The target is cellulose biosynthesis protein BcsD from Algiphilus.

Target sequence: MNDATLKYLEGLPRDAAAASTLRALCGVLRDFGDSEQLRSLAYEAGRKLAEERPLGECADLAAFAEAADRSFRESGWGTLRAEADSEAVDFWHGAPPLAAWFGADHGEWCCGLFEGVLAEWLRQMGAGEMLAVRHVSEDGATDEVAVTLRYRFAHRTKLRVAQGSRA

Starting nanobody, numbered sequentially along the chain: QVQLQESGGGLVQAGGSLRLSCAASGTSIWLYTAGWYRQAPGKEREFVATINTDGITNYADSVKGRFTISRDNAKNTVYLQMNSLKPEDTAVYYCAVRFGSYSTRYYWGQGTQVTVSS

Co-folded model of the target and the binder:
């Protein structure tokens, strides 16, 4: 490979091209599925991303949150912090890249992506089948400038029931 | 950080009962598989009981039907109810937790002595 070709490749703005490519692909996918199907697809994609990016052994929640946050920052996924009580862990996802990837008008379904990432990492730690991760709809606004999302990890009976299917 | 403190040990006559408690601090116990282990003088530490994050329990054969492990997440505490105690149950009892179910890192309490007189 000659020197001119190498300089071209080094200068290529790959992040911008990847984001617009993903946005175009996701736009097409929205035409072919309902929001529940799209959320399931996003969730499985998130699980596969986490399989490719294992956190390694974590001895406690603090170690898990630190490893997950580091992986988020290194991947351009934003930031992550965790708060726990006797019934749940809330993961606060700062500066999520969802609008850049899925468009400014993306629906709730795209939250499935990071639900899947977190669910797979927690499964790798041995979380039981009765535990689940779900985005919690709320105001989002905080004392920060960027949008923040919340994912709740808890026993399935403690999470809001996903809307019923049709009758 | 994760700290465990056992209590409830003591001297009891054969056929009696004791309830051990393991209070956790620095973490939320429901995120852990919790267990009880025991060690008699001159012997290896042995498994007694566990309760995982789903609430599923497992027991050593020598204690099945006599011992019950439980957890109170609001009090951040794990219990071992020990009934029909035998002299062979005499040991130091240790509480232990590990994150989720697959961590190889255990956090241990300091132990509490249980002595069953004949």

All structures and binding outcomes here are computed predictions, not experimental measurements.

## Mutant 1: T104Y

In the T104Y mutant, the binder's predicted hold on the target is far weaker. Thr104, in CDR3, lies against target Glu57 and hydrogen-bonds to it through both backbone and side chain. With tyrosine, the binder has no reliable placement, suggesting that the bulky ring cannot reproduce this close polar fit. The starting sequence remains the working design.

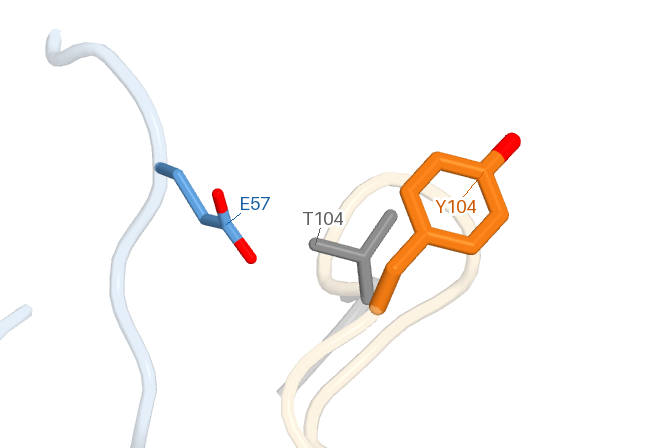
T104Y beside target Glu57, with the old side chain in gray, the new one in orange and the target in blue. The close-ups each come from a single predicted structure, whose polar contacts are dashed; the text goes by what most predictions agree on, which may be fewer bonds.

## Mutant 2: Y32W

Were the binder to take on Y32W, the expected result would be a large loss of binding. Tyr32, in CDR1, rests against target Asp60, while the mutant gives no dependable complex. The larger indole may be hard to accommodate in this design, although the contacts do not establish a cause.

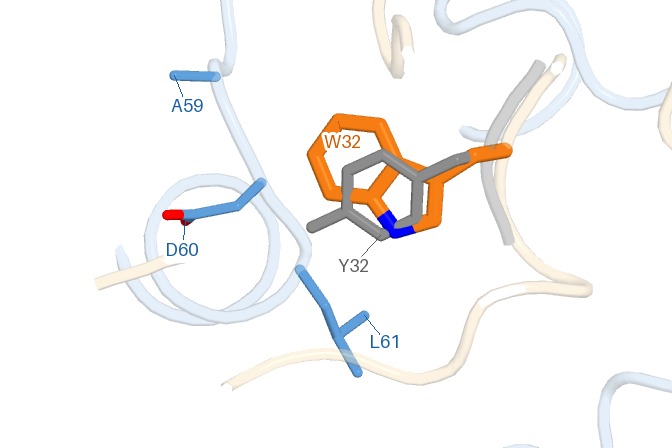
Y32W with target Ala59, Asp60 and Leu61.

## Mutant 3: Y107L

For Y107L, the prediction is much worse binding. Tyr107, in CDR3, hydrogen-bonds to target Asp60. Leucine leaves the binding arrangement unresolved, and because it removes both hydroxyl and ring, either loss could be responsible.

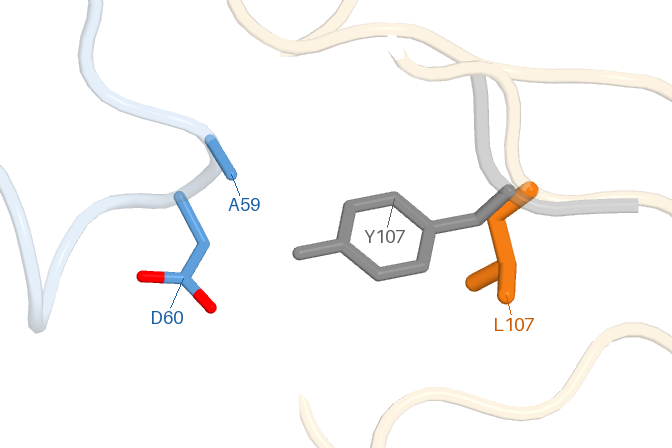
Y107L near target Ala59 and Asp60.

## Mutant 4: Y32S

The binder is altered by Y32S, and its modelled grip is greatly loosened. Serine is probably too short to replace the contact between binder Tyr32 and target Asp60, and no trustworthy complex emerges. At this stage, neither a small hydroxyl-bearing residue nor a larger aromatic substitutes for tyrosine.

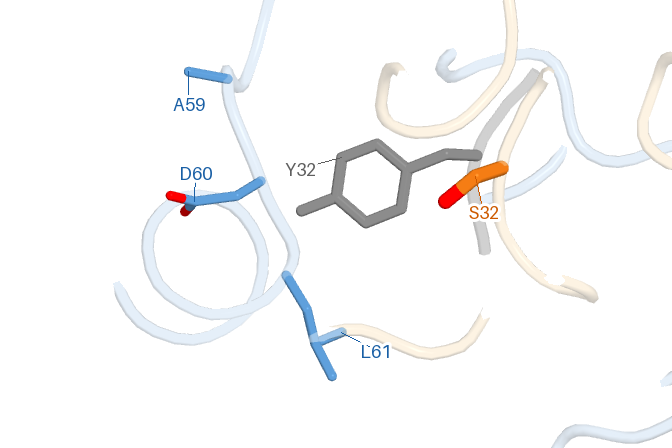
Y32S alongside target Ala59, Asp60 and Leu61.

## Mutant 5: R105I

When R105I is put into the binder, predicted affinity rises. Arg105, in CDR3, contacts target Ala59, whereas isoleucine meets both Ala59 and Glu57. Although this target loop is acidic, the arginine makes no salt bridge to it, and a compact, branched side chain plausibly fits its nonpolar atoms better. R105I enters the working design.

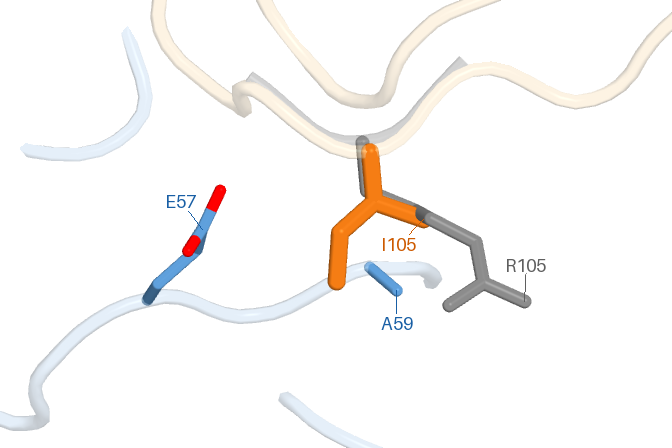
R105I with target Glu57 and Ala59.

## Mutant 6: Y107L with Ile105 present

In this Y107L mutant, the computed hold on the target is again far weaker. Binder Tyr107 now lies against target Ala59 as well as bonding to Asp60, and leucine once more yields no reliable placement. The gain from R105I evidently does not make up for this substitution.

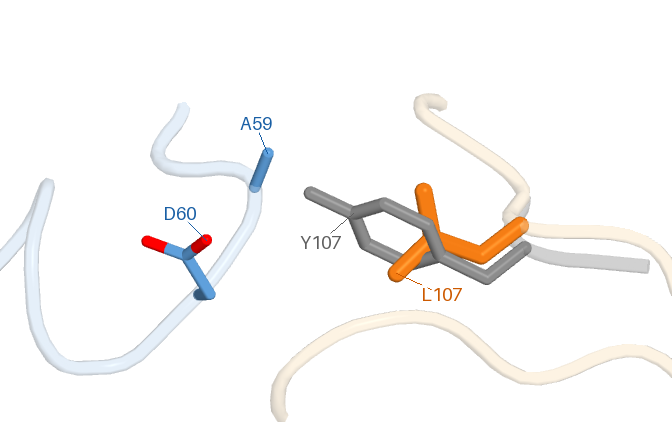
Y107L beside target Ala59 and Asp60.

## Mutant 7: Y107D

Were the binder to adopt Y107D, a severe loss of binding would be expected. Aspartate removes the ring that covers target Ala59 and brings a negative charge near Asp60, formerly a hydrogen-bond partner. Lost packing and repulsion are both plausible, but the mutant's structure is too uncertain to separate them.

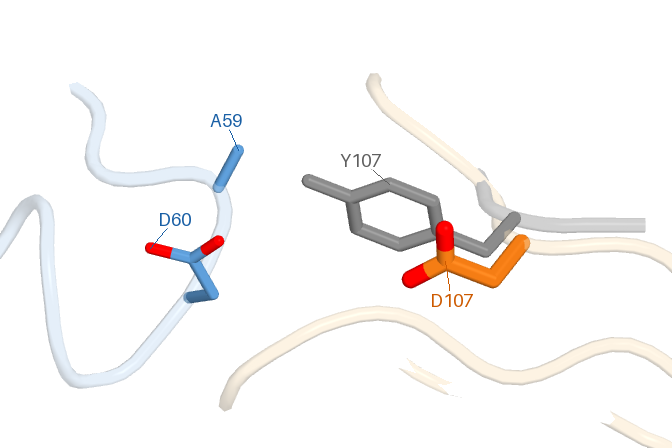
Y107D with target Ala59 and Asp60.

## Mutant 8: S103N

For S103N, the prediction is worse binding. Ser103, in CDR3, hydrogen-bonds to target Glu57, whereas asparagine finds no lasting partner.

The effect spreads: binder Ser101 loses its contacts with target Gly126, and binder Tyr102 loses its backbone bond to target Met125. New hydrogen bonds link binder Trp30, Gly100 and Ser101 to the target backbone at Ser86, Met125 and Gln124, respectively. The loop appears to shift into a less favorable arrangement, and serine is retained.

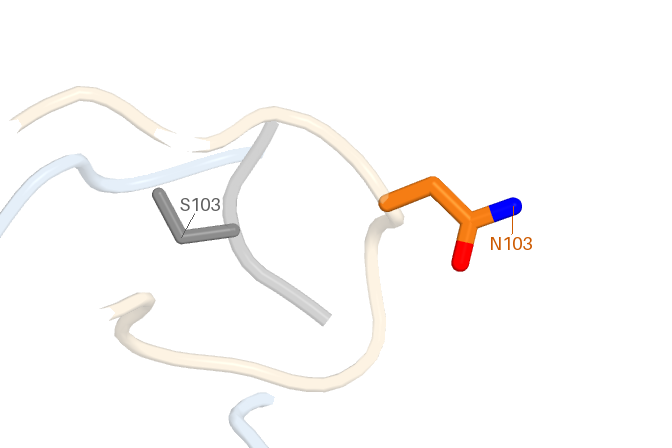
S103N with the old binder overlaid on the new pose and no target residue near enough to draw.

## Mutant 9: Y107F

The binder is altered by Y107F, and its predicted grip stays about as it was. Phenylalanine keeps the contact with target Ala59 but cannot hydrogen-bond to Asp60, which also loses its contact with binder Tyr32. Set against the leucine and aspartate results, this suggests that the aromatic ring matters more than the hydroxyl. With no clear gain, the working design keeps Tyr107.

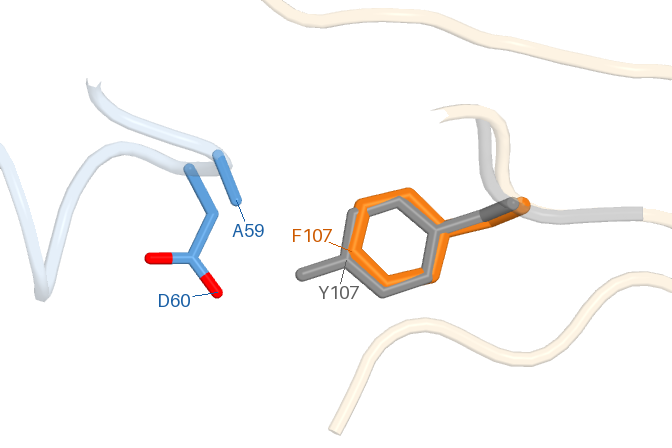
Y107F next to target Ala59 and Asp60.

## Mutant 10: I105G

When I105G is introduced, computed affinity falls sharply. Glycine deletes the side chain that rests on target Glu57 and Ala59, and the binder no longer settles into a credible position. The lost packing may be compounded by greater flexibility in CDR3.

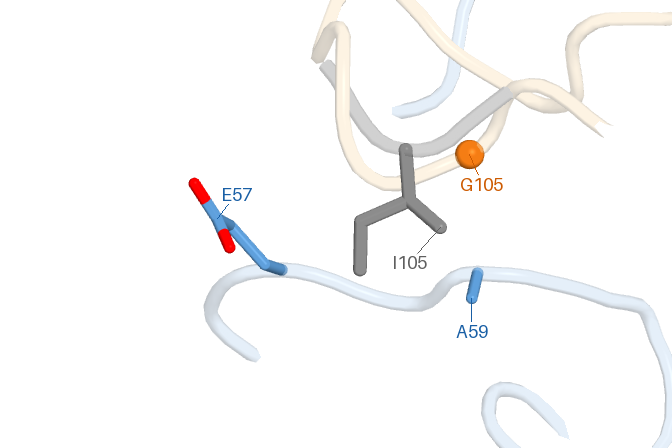
I105G near target Glu57 and Ala59.

## Mutant 11: S101I

In the S101I mutant, the binder's modelled hold is much weaker. Isoleucine preserves this CDR3 position's backbone bond to target Met125 and its packing against Gly126, but lacks the hydroxyl that bonds to the Gly126 backbone. Neighboring binder Tyr102 also loses both its backbone bond and its packing with target Met125. A small polar residue seems to help seat this stretch of the loop.

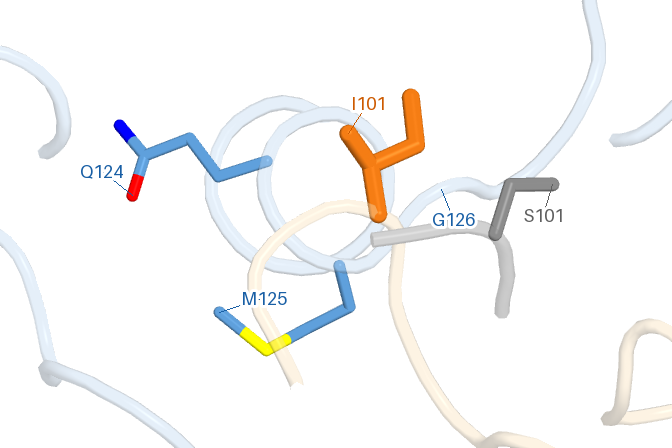
S101I with target Gln124, Met125 and Gly126.

## Mutant 12: S28Y

Were the binder to take on S28Y, the predicted result would be a large improvement in binding. Ser28, in CDR1, hydrogen-bonds to the backbone of target Asp85. Tyrosine gives up that bond and lies across target Ala84, Asp85 and Ser86, where a strand runs into a loop. The broad contact of the ring probably outweighs the lost bond. S28Y joins R105I in the working design.

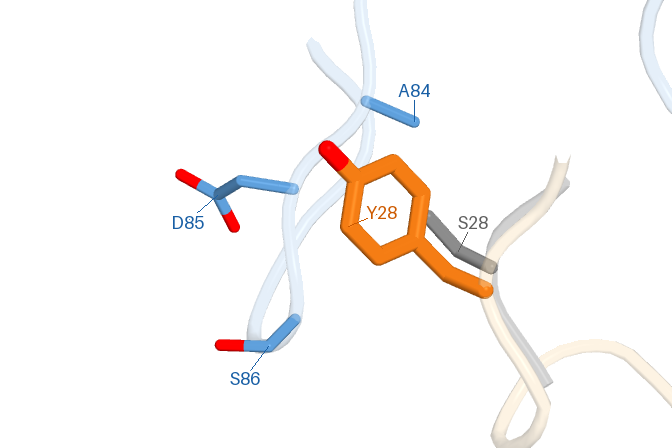
S28Y beside target Ala84, Asp85 and Ser86.

## Mutant 13: G100L

For G100L, the prediction is better binding. Gly100, in CDR3, only grazes target Met125 and Gly126. Leucine packs against both and reaches Ala127, while binder Thr53 in CDR2 gains a contact with target Leu131. The hydrophobic side chain likely fills vacant space at the end of the target helix. G100L is carried forward.

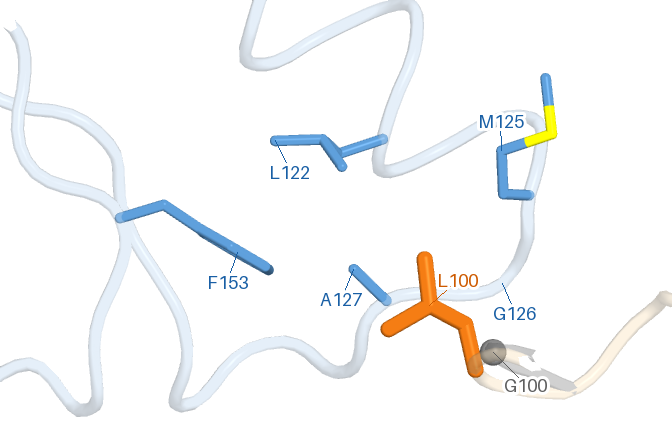
G100L among target Leu122, Met125, Gly126, Ala127 and Phe153.

## Mutant 14: Y32W revisited

The binder is altered by Y32W, and this time its computed grip is essentially unchanged. Binder Tyr32 now only brushes target Ala59 and Asp60, and tryptophan packs against Asp60. Binder Trp30 gains a hydrogen bond to the backbone of target Ser86. However, binder Leu31 loses contact with target Leu61 and Phe153, and binder Tyr107 loses its bond to target Asp60.

These changes may offset one another, and Tyr32 stays. The contrast with mutant 2 suggests that the accumulated edits make tryptophan tolerable, though none can be singled out.

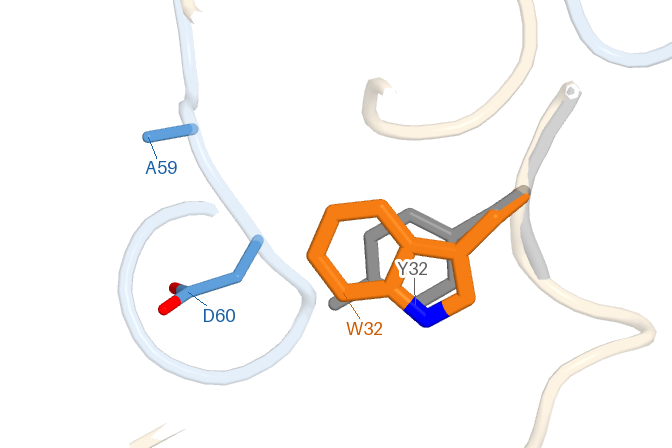
Y32W next to target Ala59 and Asp60.

## Mutant 15: F99P

When F99P is put into the binder, predicted affinity drops steeply. Phe99, in CDR3, contacts target Cys58, Ala59, Asp60, Leu61, Phe64 and Met125, bridging the acidic loop and nearby hydrophobic helix residues. The proline mutant has no well-defined binding mode, probably because it removes this aromatic anchor and constrains the loop backbone.

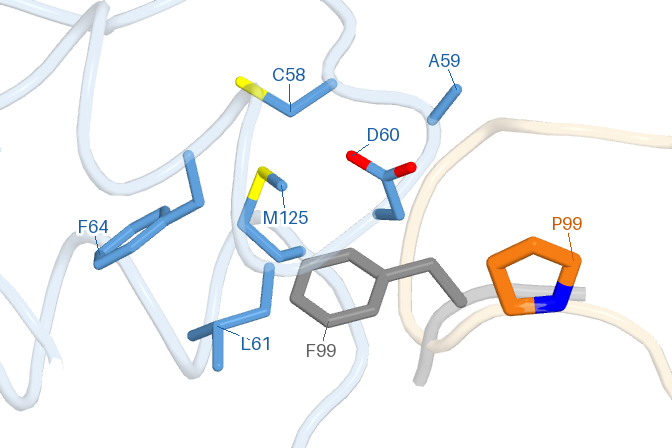
F99P with target Cys58, Ala59, Asp60, Leu61, Phe64 and Met125.

## Mutant 16: L100I

In the L100I mutant, the expected hold on the target is about the same. Isoleucine covers target Met125, Gly126 and Ala127 as leucine does, suggesting that either branching pattern fits. Binder Trp30 loses contact with target Leu131, and binder Thr53 loses its bond to the backbone of target Gly128, at no evident cost. The working design keeps Leu100.

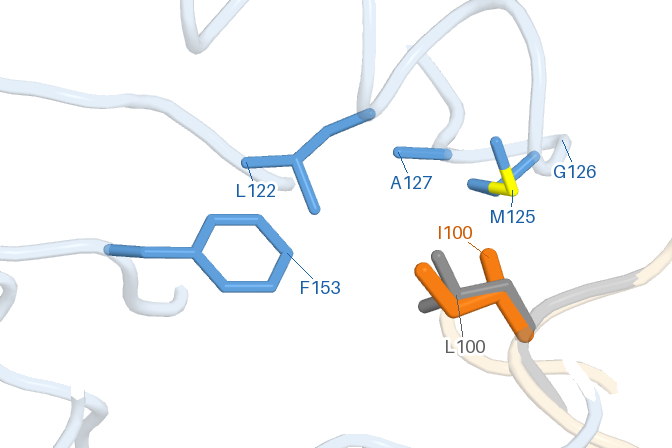
L100I among target Leu122, Met125, Gly126, Ala127 and Phe153.

## Final design and target preferences

The best design carries S28Y+G100L+R105I. It is predicted to bind far better than the starting nanobody, with a confidently modelled interface.

Final sequence: QVQLQESGGGLVQAGGSLRLSCAASGTYIWLYTAGWYRQAPGKEREFVATINTDGITNYADSVKGRFTISRDNAKNTVYLQMNSLKPEDTAVYYCAVRFLSYSTIYYWGQGTQVTVSS

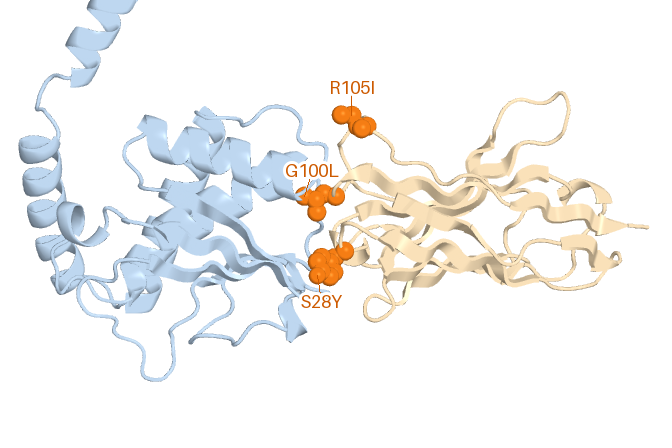
The final complex, with the target in pale blue, the binder in pale orange and the S28Y+G100L+R105I side chains as orange spheres.

The predictions favor added packing around the aromatic anchors Phe99 and Trp30 of the binder. Phe99 sits against target Leu61, Phe64 and Met125, while binder Trp30 and Leu31 cover target Val89 and Phe153. Binder Thr53 and Asp54 hydrogen-bond to the target backbone from Gly128 to Met130. Of these binder residues, only Phe99 is tested by an edit, so the other roles rest on modelled contacts.

The favored additions are tyrosine at binder position 28, a branched hydrophobic residue at 100 and isoleucine at 105. Position 107 appears to need an aromatic ring, with the hydroxyl optional. Small hydroxyl-bearing residues are preferred at 101, 103 and 104, although Ser103 is not among the final design's direct contacts.

The predictions argue against the larger replacements tried at those small polar sites, proline at 99, glycine at 105, and leucine or aspartate at 107. Tyrosine is the safest choice at binder position 32, where serine is costly in the starting design and tryptophan is tolerated only in the improved one.